The target is a bacterial XRE family transcriptional regulator.

Target sequence: MNKIEFLQDLGFAIKVARLRQKMSQERLAELSDCSMSYIGFVERGEKSISLYNFLKIANVLNLDLGKFLGDYKF

Starting minibinder sequence: MLEELSSEEIIEYFAKSLNNAYFKEFIKELLETPGDPELFQKVMLKYAKPLEEKFSDDEDLELLIILYNAWSTEKGVKFLKKFVQ

Predicted starting complex, target first:
């Protein structure tokens, strides 16, 4: 998988999940202990996301990790 | 970077780079979350901060992908058990 495509797909999923919960970027940043500008960059796929920050965001939004990770085989 | 390594080689890279006791407990807890991605995610979150402090964002995300796929298969689980013995 291309890294740029992965980050764009991930950012889009974060944005969709946030909007479905009617949550502002500011609120997501507060709940996940990230800055609001960081959330914006991540949602647009413009910045790499750390594992820790991703997992905090995924936990806040109840993201389905299996949907994103399931195509990679051991 | 890690893209030229097998999944097994990447997991071993992280094991060698981290504290043995830390990685052992990390994998032990992962293996106690059978078939539940939400529990897998919670364990990953519990152990994620030292990874962020030591490895790049790309390395950490690659570890997540590789561990999820190993954890979700019988072959991968057998490989992971090596680290908790």

All structures and binding effects described here are predicted by computation, and none has been measured in a laboratory.

What does A48D+E52L do in the binder's helix 3?

Result: Predicted binding is weaker, so the starting design remains the running best. In that design, Ala48 lies against target Leu51 and Tyr52, and Glu52 hydrogen-bonds to target Ser50. The variant has no reliable bound structure. Placing a charge beside a leucine and removing a hydrogen bond are both plausible causes.

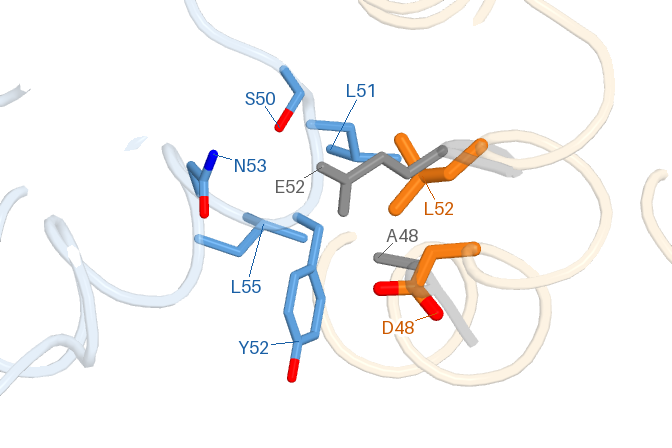
A48D+E52L near target Ser50, Leu51 and Tyr52, with old side chains in gray, new ones in orange and target residues in blue. The close-ups each come from a single predicted structure, whose polar contacts are dashed; the description keeps to bonds found in a majority of the models.

How does L45A+F79A fare?

Result: The modelled interface deteriorates. Binder Leu45 in helix 3 rests on target Tyr52, Leu55 and Lys56, while Phe79 in helix 5 meets target Phe74. Alanine is probably too small to replace these contacts, though the variant cannot be placed on the target with confidence.

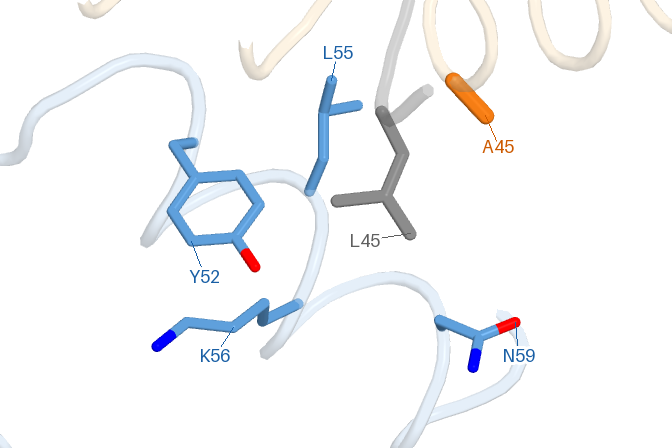
L45A beside target Tyr52, Leu55 and Lys56.

What follows from S7D+D57M?

Result: The pair is predicted to diminish binding. Binder Ser7 in helix 1 touches target Phe74, and Asp57 in helix 4 lies along the target's Ser48–Ile49–Ser50 loop. No dependable pose emerges, but methionine may suit those polar serines less well than aspartate does.

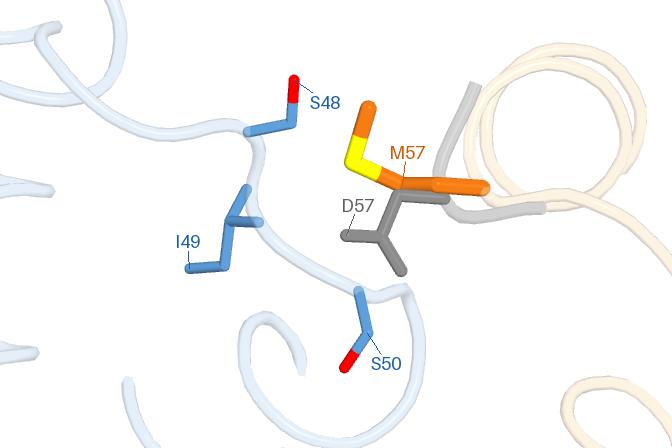
D57M at target Ser48, Ile49 and Ser50.

What is the effect of E8S+I65T?

Result: These swaps are predicted to be tolerated, with no clear gain, and are not kept. In helix 1, binder Ser8 touches target Phe74 as Glu8 did. In helix 4, Thr65 retains the contact Ile65 made with target Tyr72 but loses Phe6. New contacts may compensate, including a hydrogen bond from binder Ser7 to the backbone of target Lys73.

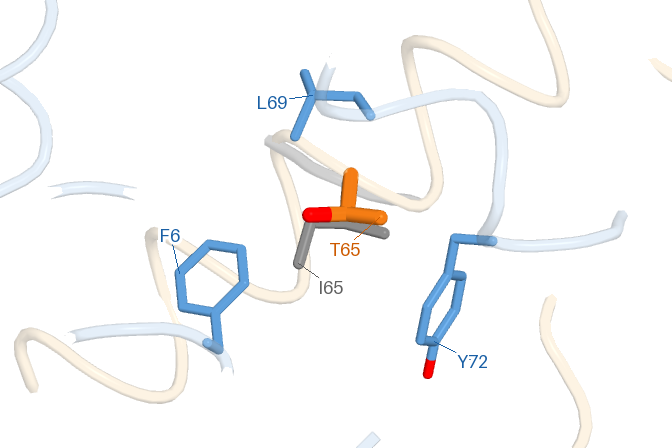
I65T near target Phe6, Leu69 and Tyr72.

How does helix 3 respond to Q41M+M44I?

Result: This variant is expected to be a weaker binder, and its position on the target is uncertain. Binder Gln41 originally contacts target Leu65, and Met44 lies across target Leu51 and Leu55. Branched isoleucine may fit there less easily than flexible methionine, or the loss of glutamine's amide may matter.

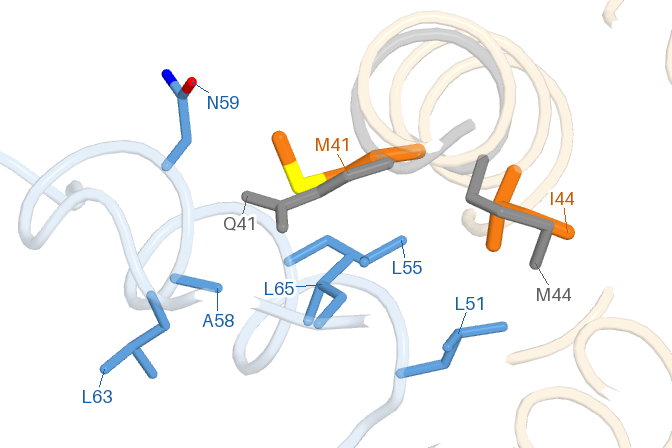
Q41M+M44I near target Leu51, Leu55 and Leu65.

What happens with L45K+N69F?

Result: The combination is predicted to be damaging and yields no trustworthy complex. Lysine brings a charge to binder position 45, where leucine sat against target Tyr52, Leu55 and Lys56. In helix 4, phenylalanine cannot reproduce the side-chain hydrogen bonds that Asn69 offers the backbone of target Leu69 and Tyr72. Either could account for the decline.

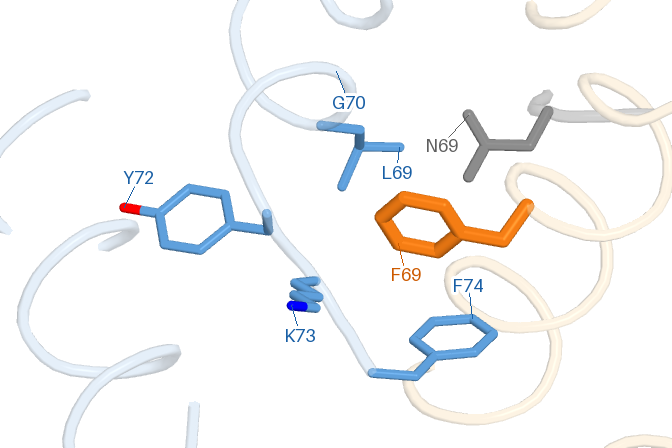
N69F beside target Leu69, Tyr72 and Lys73.

Where does S7A+A70L lead?

Result: Predicted binding is essentially unchanged, and the starting design stays. Binder Ser7 and Ala70, in helices 1 and 4, both touched target Phe74. Neither replacement holds a lasting contact, but binder Glu62 now meets that ring, suggesting that Phe74 can take different partners.

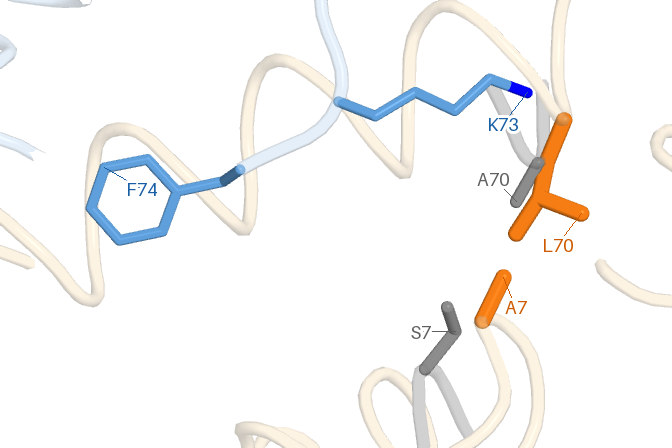
S7A+A70L near target Lys73 and Phe74.

What about S7N+Y68K?

Result: Binding is predicted to weaken, with no convincing docked arrangement. Binder Ser7 bordered target Phe74, and Tyr68 in helix 4 covered target Gly66 and Leu69. A flat ring can lie close over glycine, so replacing it with charged lysine is a plausible cost, although Asn7 may contribute.

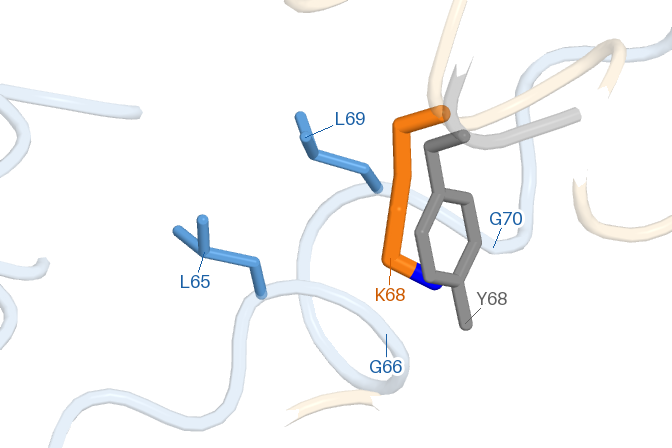
Y68K near target Leu65, Gly66 and Leu69.

What does D58F+E62Q do in helix 4?

Result: The modelled interface improves greatly, and this variant becomes the running best. Binder Asp58 formed a salt bridge with target Lys3, whereas Phe58 nestles against both Lys3 and Phe6. Covering this nonpolar surface may be worth more than an exposed charge pair. Position 62 has no persistent target contact before or after. Binder Glu52 and Tyr68 also gain hydrogen bonds to the backbone of target Leu51 and Gly66, respectively.

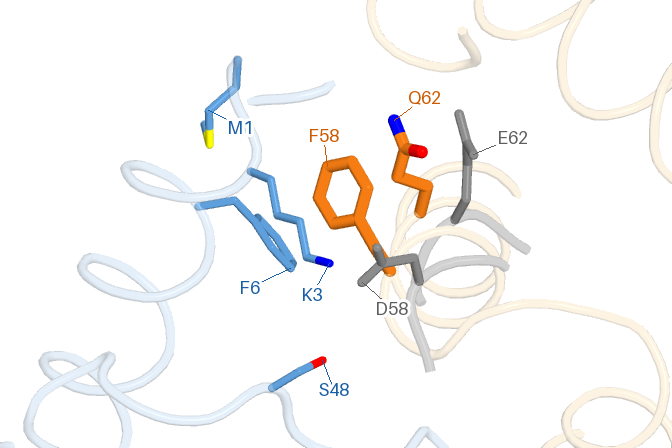
D58F+E62Q near target Lys3 and Phe6.

How does F40N+L45I compare with the running best?

Result: Predicted binding is far weaker, and the binding mode becomes uncertain. In helix 3, binder Phe40 contacted target Leu65, and Leu45 contacted target Tyr52 and Leu55. Asparagine gives up a large nonpolar surface. Isoleucine stays hydrophobic but branches nearer the backbone, so shape may matter too.

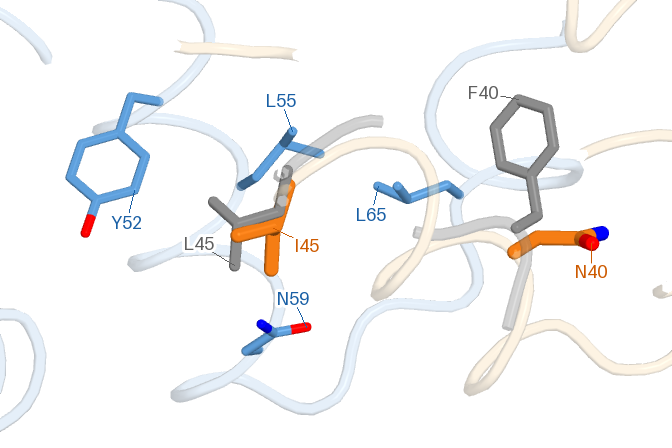
F40N+L45I near target Tyr52, Leu55 and Leu65.

What comes of E38K+E52D in helix 3?

Result: The pair is predicted to boost binding and is carried forward. Binder Glu38 had no regular partner, while Lys38 hydrogen-bonds to target Asn62. The shorter Asp52 preserves the hydrogen bonds to the backbone of target Leu51 and Tyr52 and now fits against Leu51. Binder Gln41 and Asp57 gain hydrogen bonds to target Asn59 and Ser48, respectively. These additions apparently outweigh losses at target Ile49 and Tyr72.

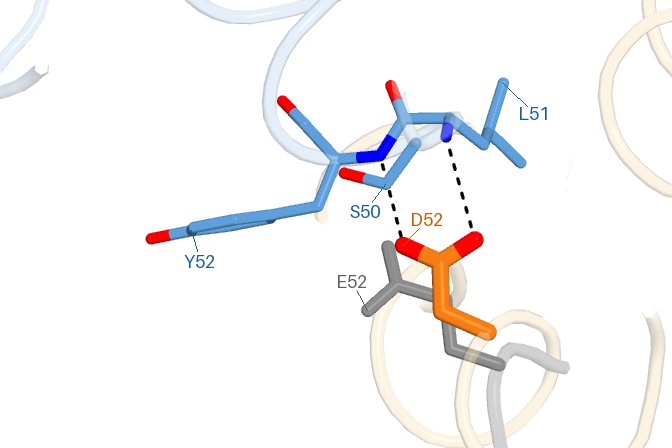
E52D beside target Ser50, Leu51 and Tyr52.

What does Q41L+L64A change?

Result: The modelled interface deteriorates sharply. Binder Leu41 touches target Ala58 and Leu65 but lacks glutamine's hydrogen bond to Asn59. In helix 4, Leu64 sat among target Leu51, Phe54, Leu55 and Leu69, whereas Ala64 only grazes Leu51. Emptying this hydrophobic site is probably costly, though the lost hydrogen bond may share the blame.

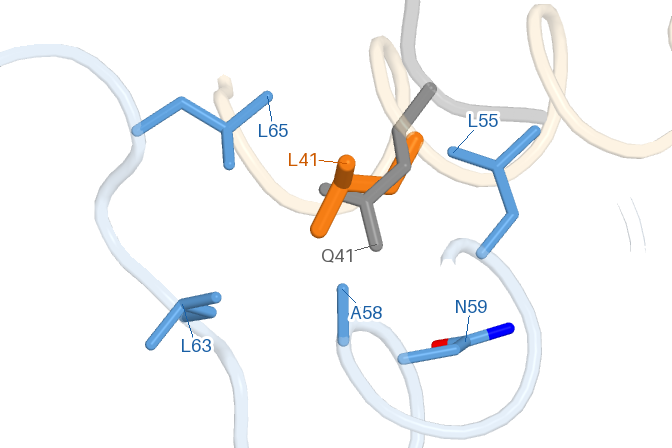
Q41L near target Ala58, Asn59 and Leu65.

How does K38Y+F58Q perform?

Result: It is expected to be a weaker binder than the running best. Binder Tyr38 leans on target Asn62 and Asp64 without the hydrogen bond lysine made. Phe58, which in the running best reaches target Lys3, Phe6 and Phe74, gives way to a glutamine touching only Lys3. Both losses could contribute.

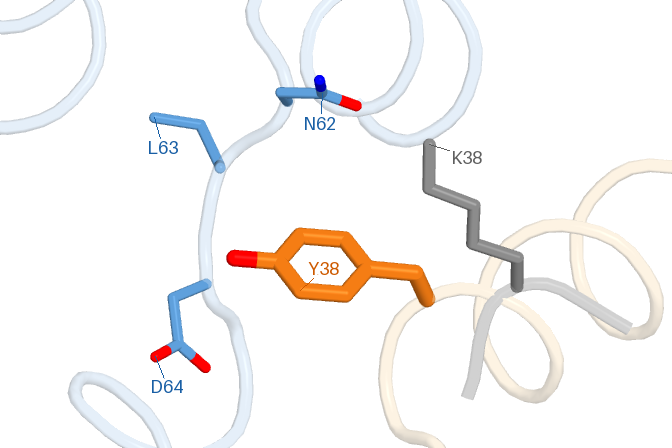
K38Y beside target Asn62 and Asp64.

What if K38E+F58D restores the starting residues at both positions?

Result: The reversal is predicted to diminish binding. Binder Glu38 loses the link to target Asn62. Asp58 regains its salt bridge with target Lys3 but leaves Phe6 and Phe74. The salt bridge seems insufficient to repay what the two swaps remove.

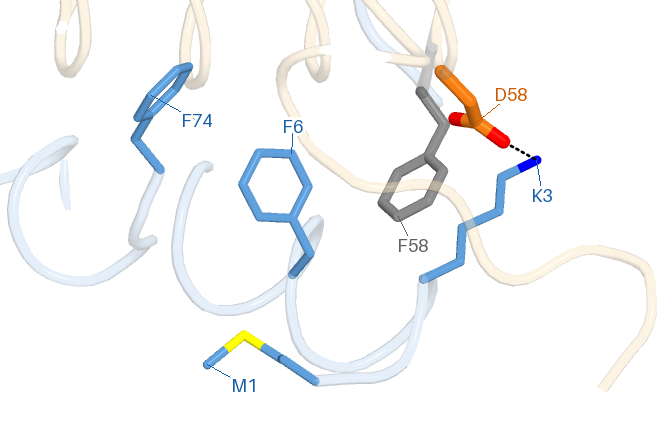
F58D near target Lys3, Phe6 and Phe74.

What is the effect of D57L+F58D in helix 4?

Result: These swaps are predicted to be severely damaging. Binder Asp57 lay along target Ser48, Ile49 and Ser50, hydrogen-bonding to Ser48, while Leu57 abandons that loop for target Phe6. Asp58 merely brushes target Phe6 and Phe74 and this time forms no salt bridge. The order of these neighbors appears to matter, with the polar side chain preferred at 57 and the nonpolar one at 58.

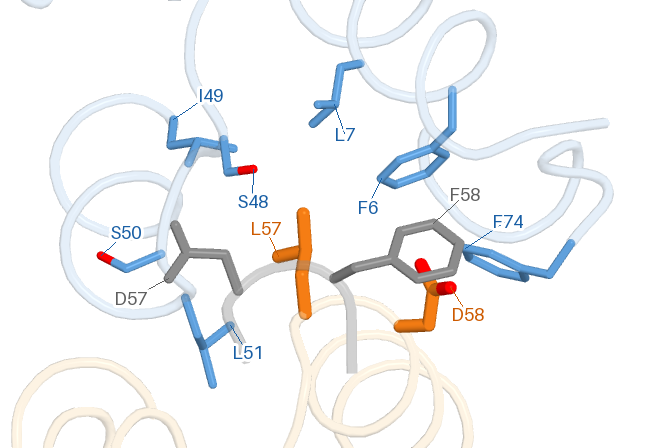
D57L+F58D near target Phe6, Ser48, Ile49, Ser50 and Phe74.

How does A48S+F58L fare?

Result: The pair is predicted to be advantageous and joins the running best. In helix 3, binder Ser48 touches target Leu51 and Tyr52 just as alanine did. Leu58 keeps target Lys3 and Phe6 but no longer reaches Phe74. The contacts do not explain the gain, but they suggest that position 58 need not be aromatic.

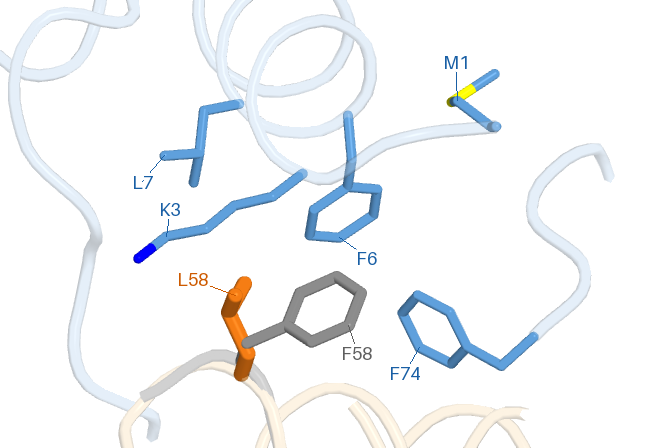
F58L near target Lys3, Phe6 and Phe74.

What happens in helix 4 with L61A+I66A?

Result: Predicted binding is much weaker, and the running best stands. Binder Leu61 spans target Phe6, Leu51 and Phe54, whereas Ala61 reaches only Phe6. Binder Leu58 also loses target Phe6, and Tyr68 loses target Leu65. A gap in the hydrophobic center is a likely cause. Position 66 has no stable target contact either way, though it could support the binder's fold.

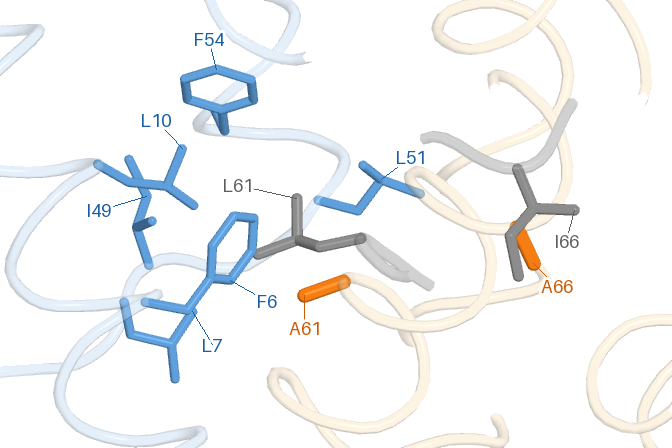
L61A+I66A near target Phe6, Leu51 and Phe54.

The best design overall carries E38K+A48S+E52D+D58L+E62Q. Its interface is modelled with confidence, and it is expected to be a far stronger binder than the starting design.

Final sequence: MLEELSSEEIIEYFAKSLNNAYFKEFIKELLETPGDPKLFQKVMLKYSKPLDEKFSDLEDLQLLIILYNAWSTEKGVKFLKKFVQ

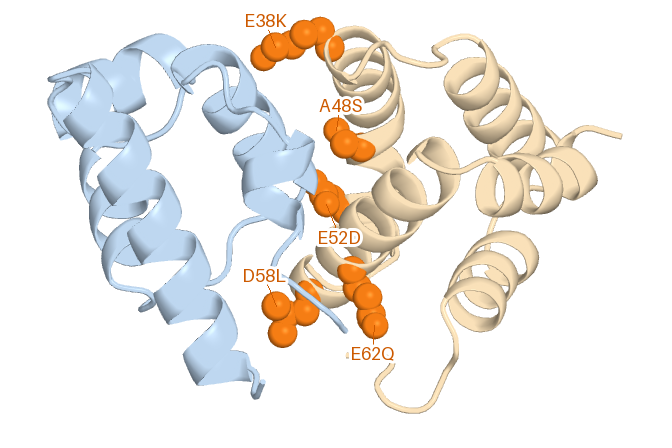
The whole final complex, with the target in pale blue, the binder in pale orange and side chains that differ from the start as orange spheres.

Because every variant changes a pair of residues, the preferences of single positions are inferences. The predictions favor a binder whose helices 3 and 4 cover the target's hydrophobic face. Binder Leu61 and Leu64 fill the center, formed by target Phe6, Leu51, Phe54 and Leu69. Position 58 does best with leucine or phenylalanine against target Lys3 and Phe6. Binder Leu45 covers target Tyr52 and Leu55, while aromatic Phe40 and Tyr68 cover target Leu65 and Gly66.

Around that center, the predictions favor hydrogen-bonding side chains: binder Lys38 for target Asn62, Gln41 for target Asn59, Asp57 for target Ser48, and Asp52 for the backbone of target Leu51 and Tyr52. A small, uncharged residue suits binder position 48, and the contacts around target Phe74 appear more flexible.

The predictions argue against shrinking binder Leu61 or Leu64, replacing Leu45 even with isoleucine, or giving up the rings at 40 and 68. They also disfavor nonpolar side chains at binder positions 41, 52 and 57, and a polar one at 58, even when it can form a salt bridge.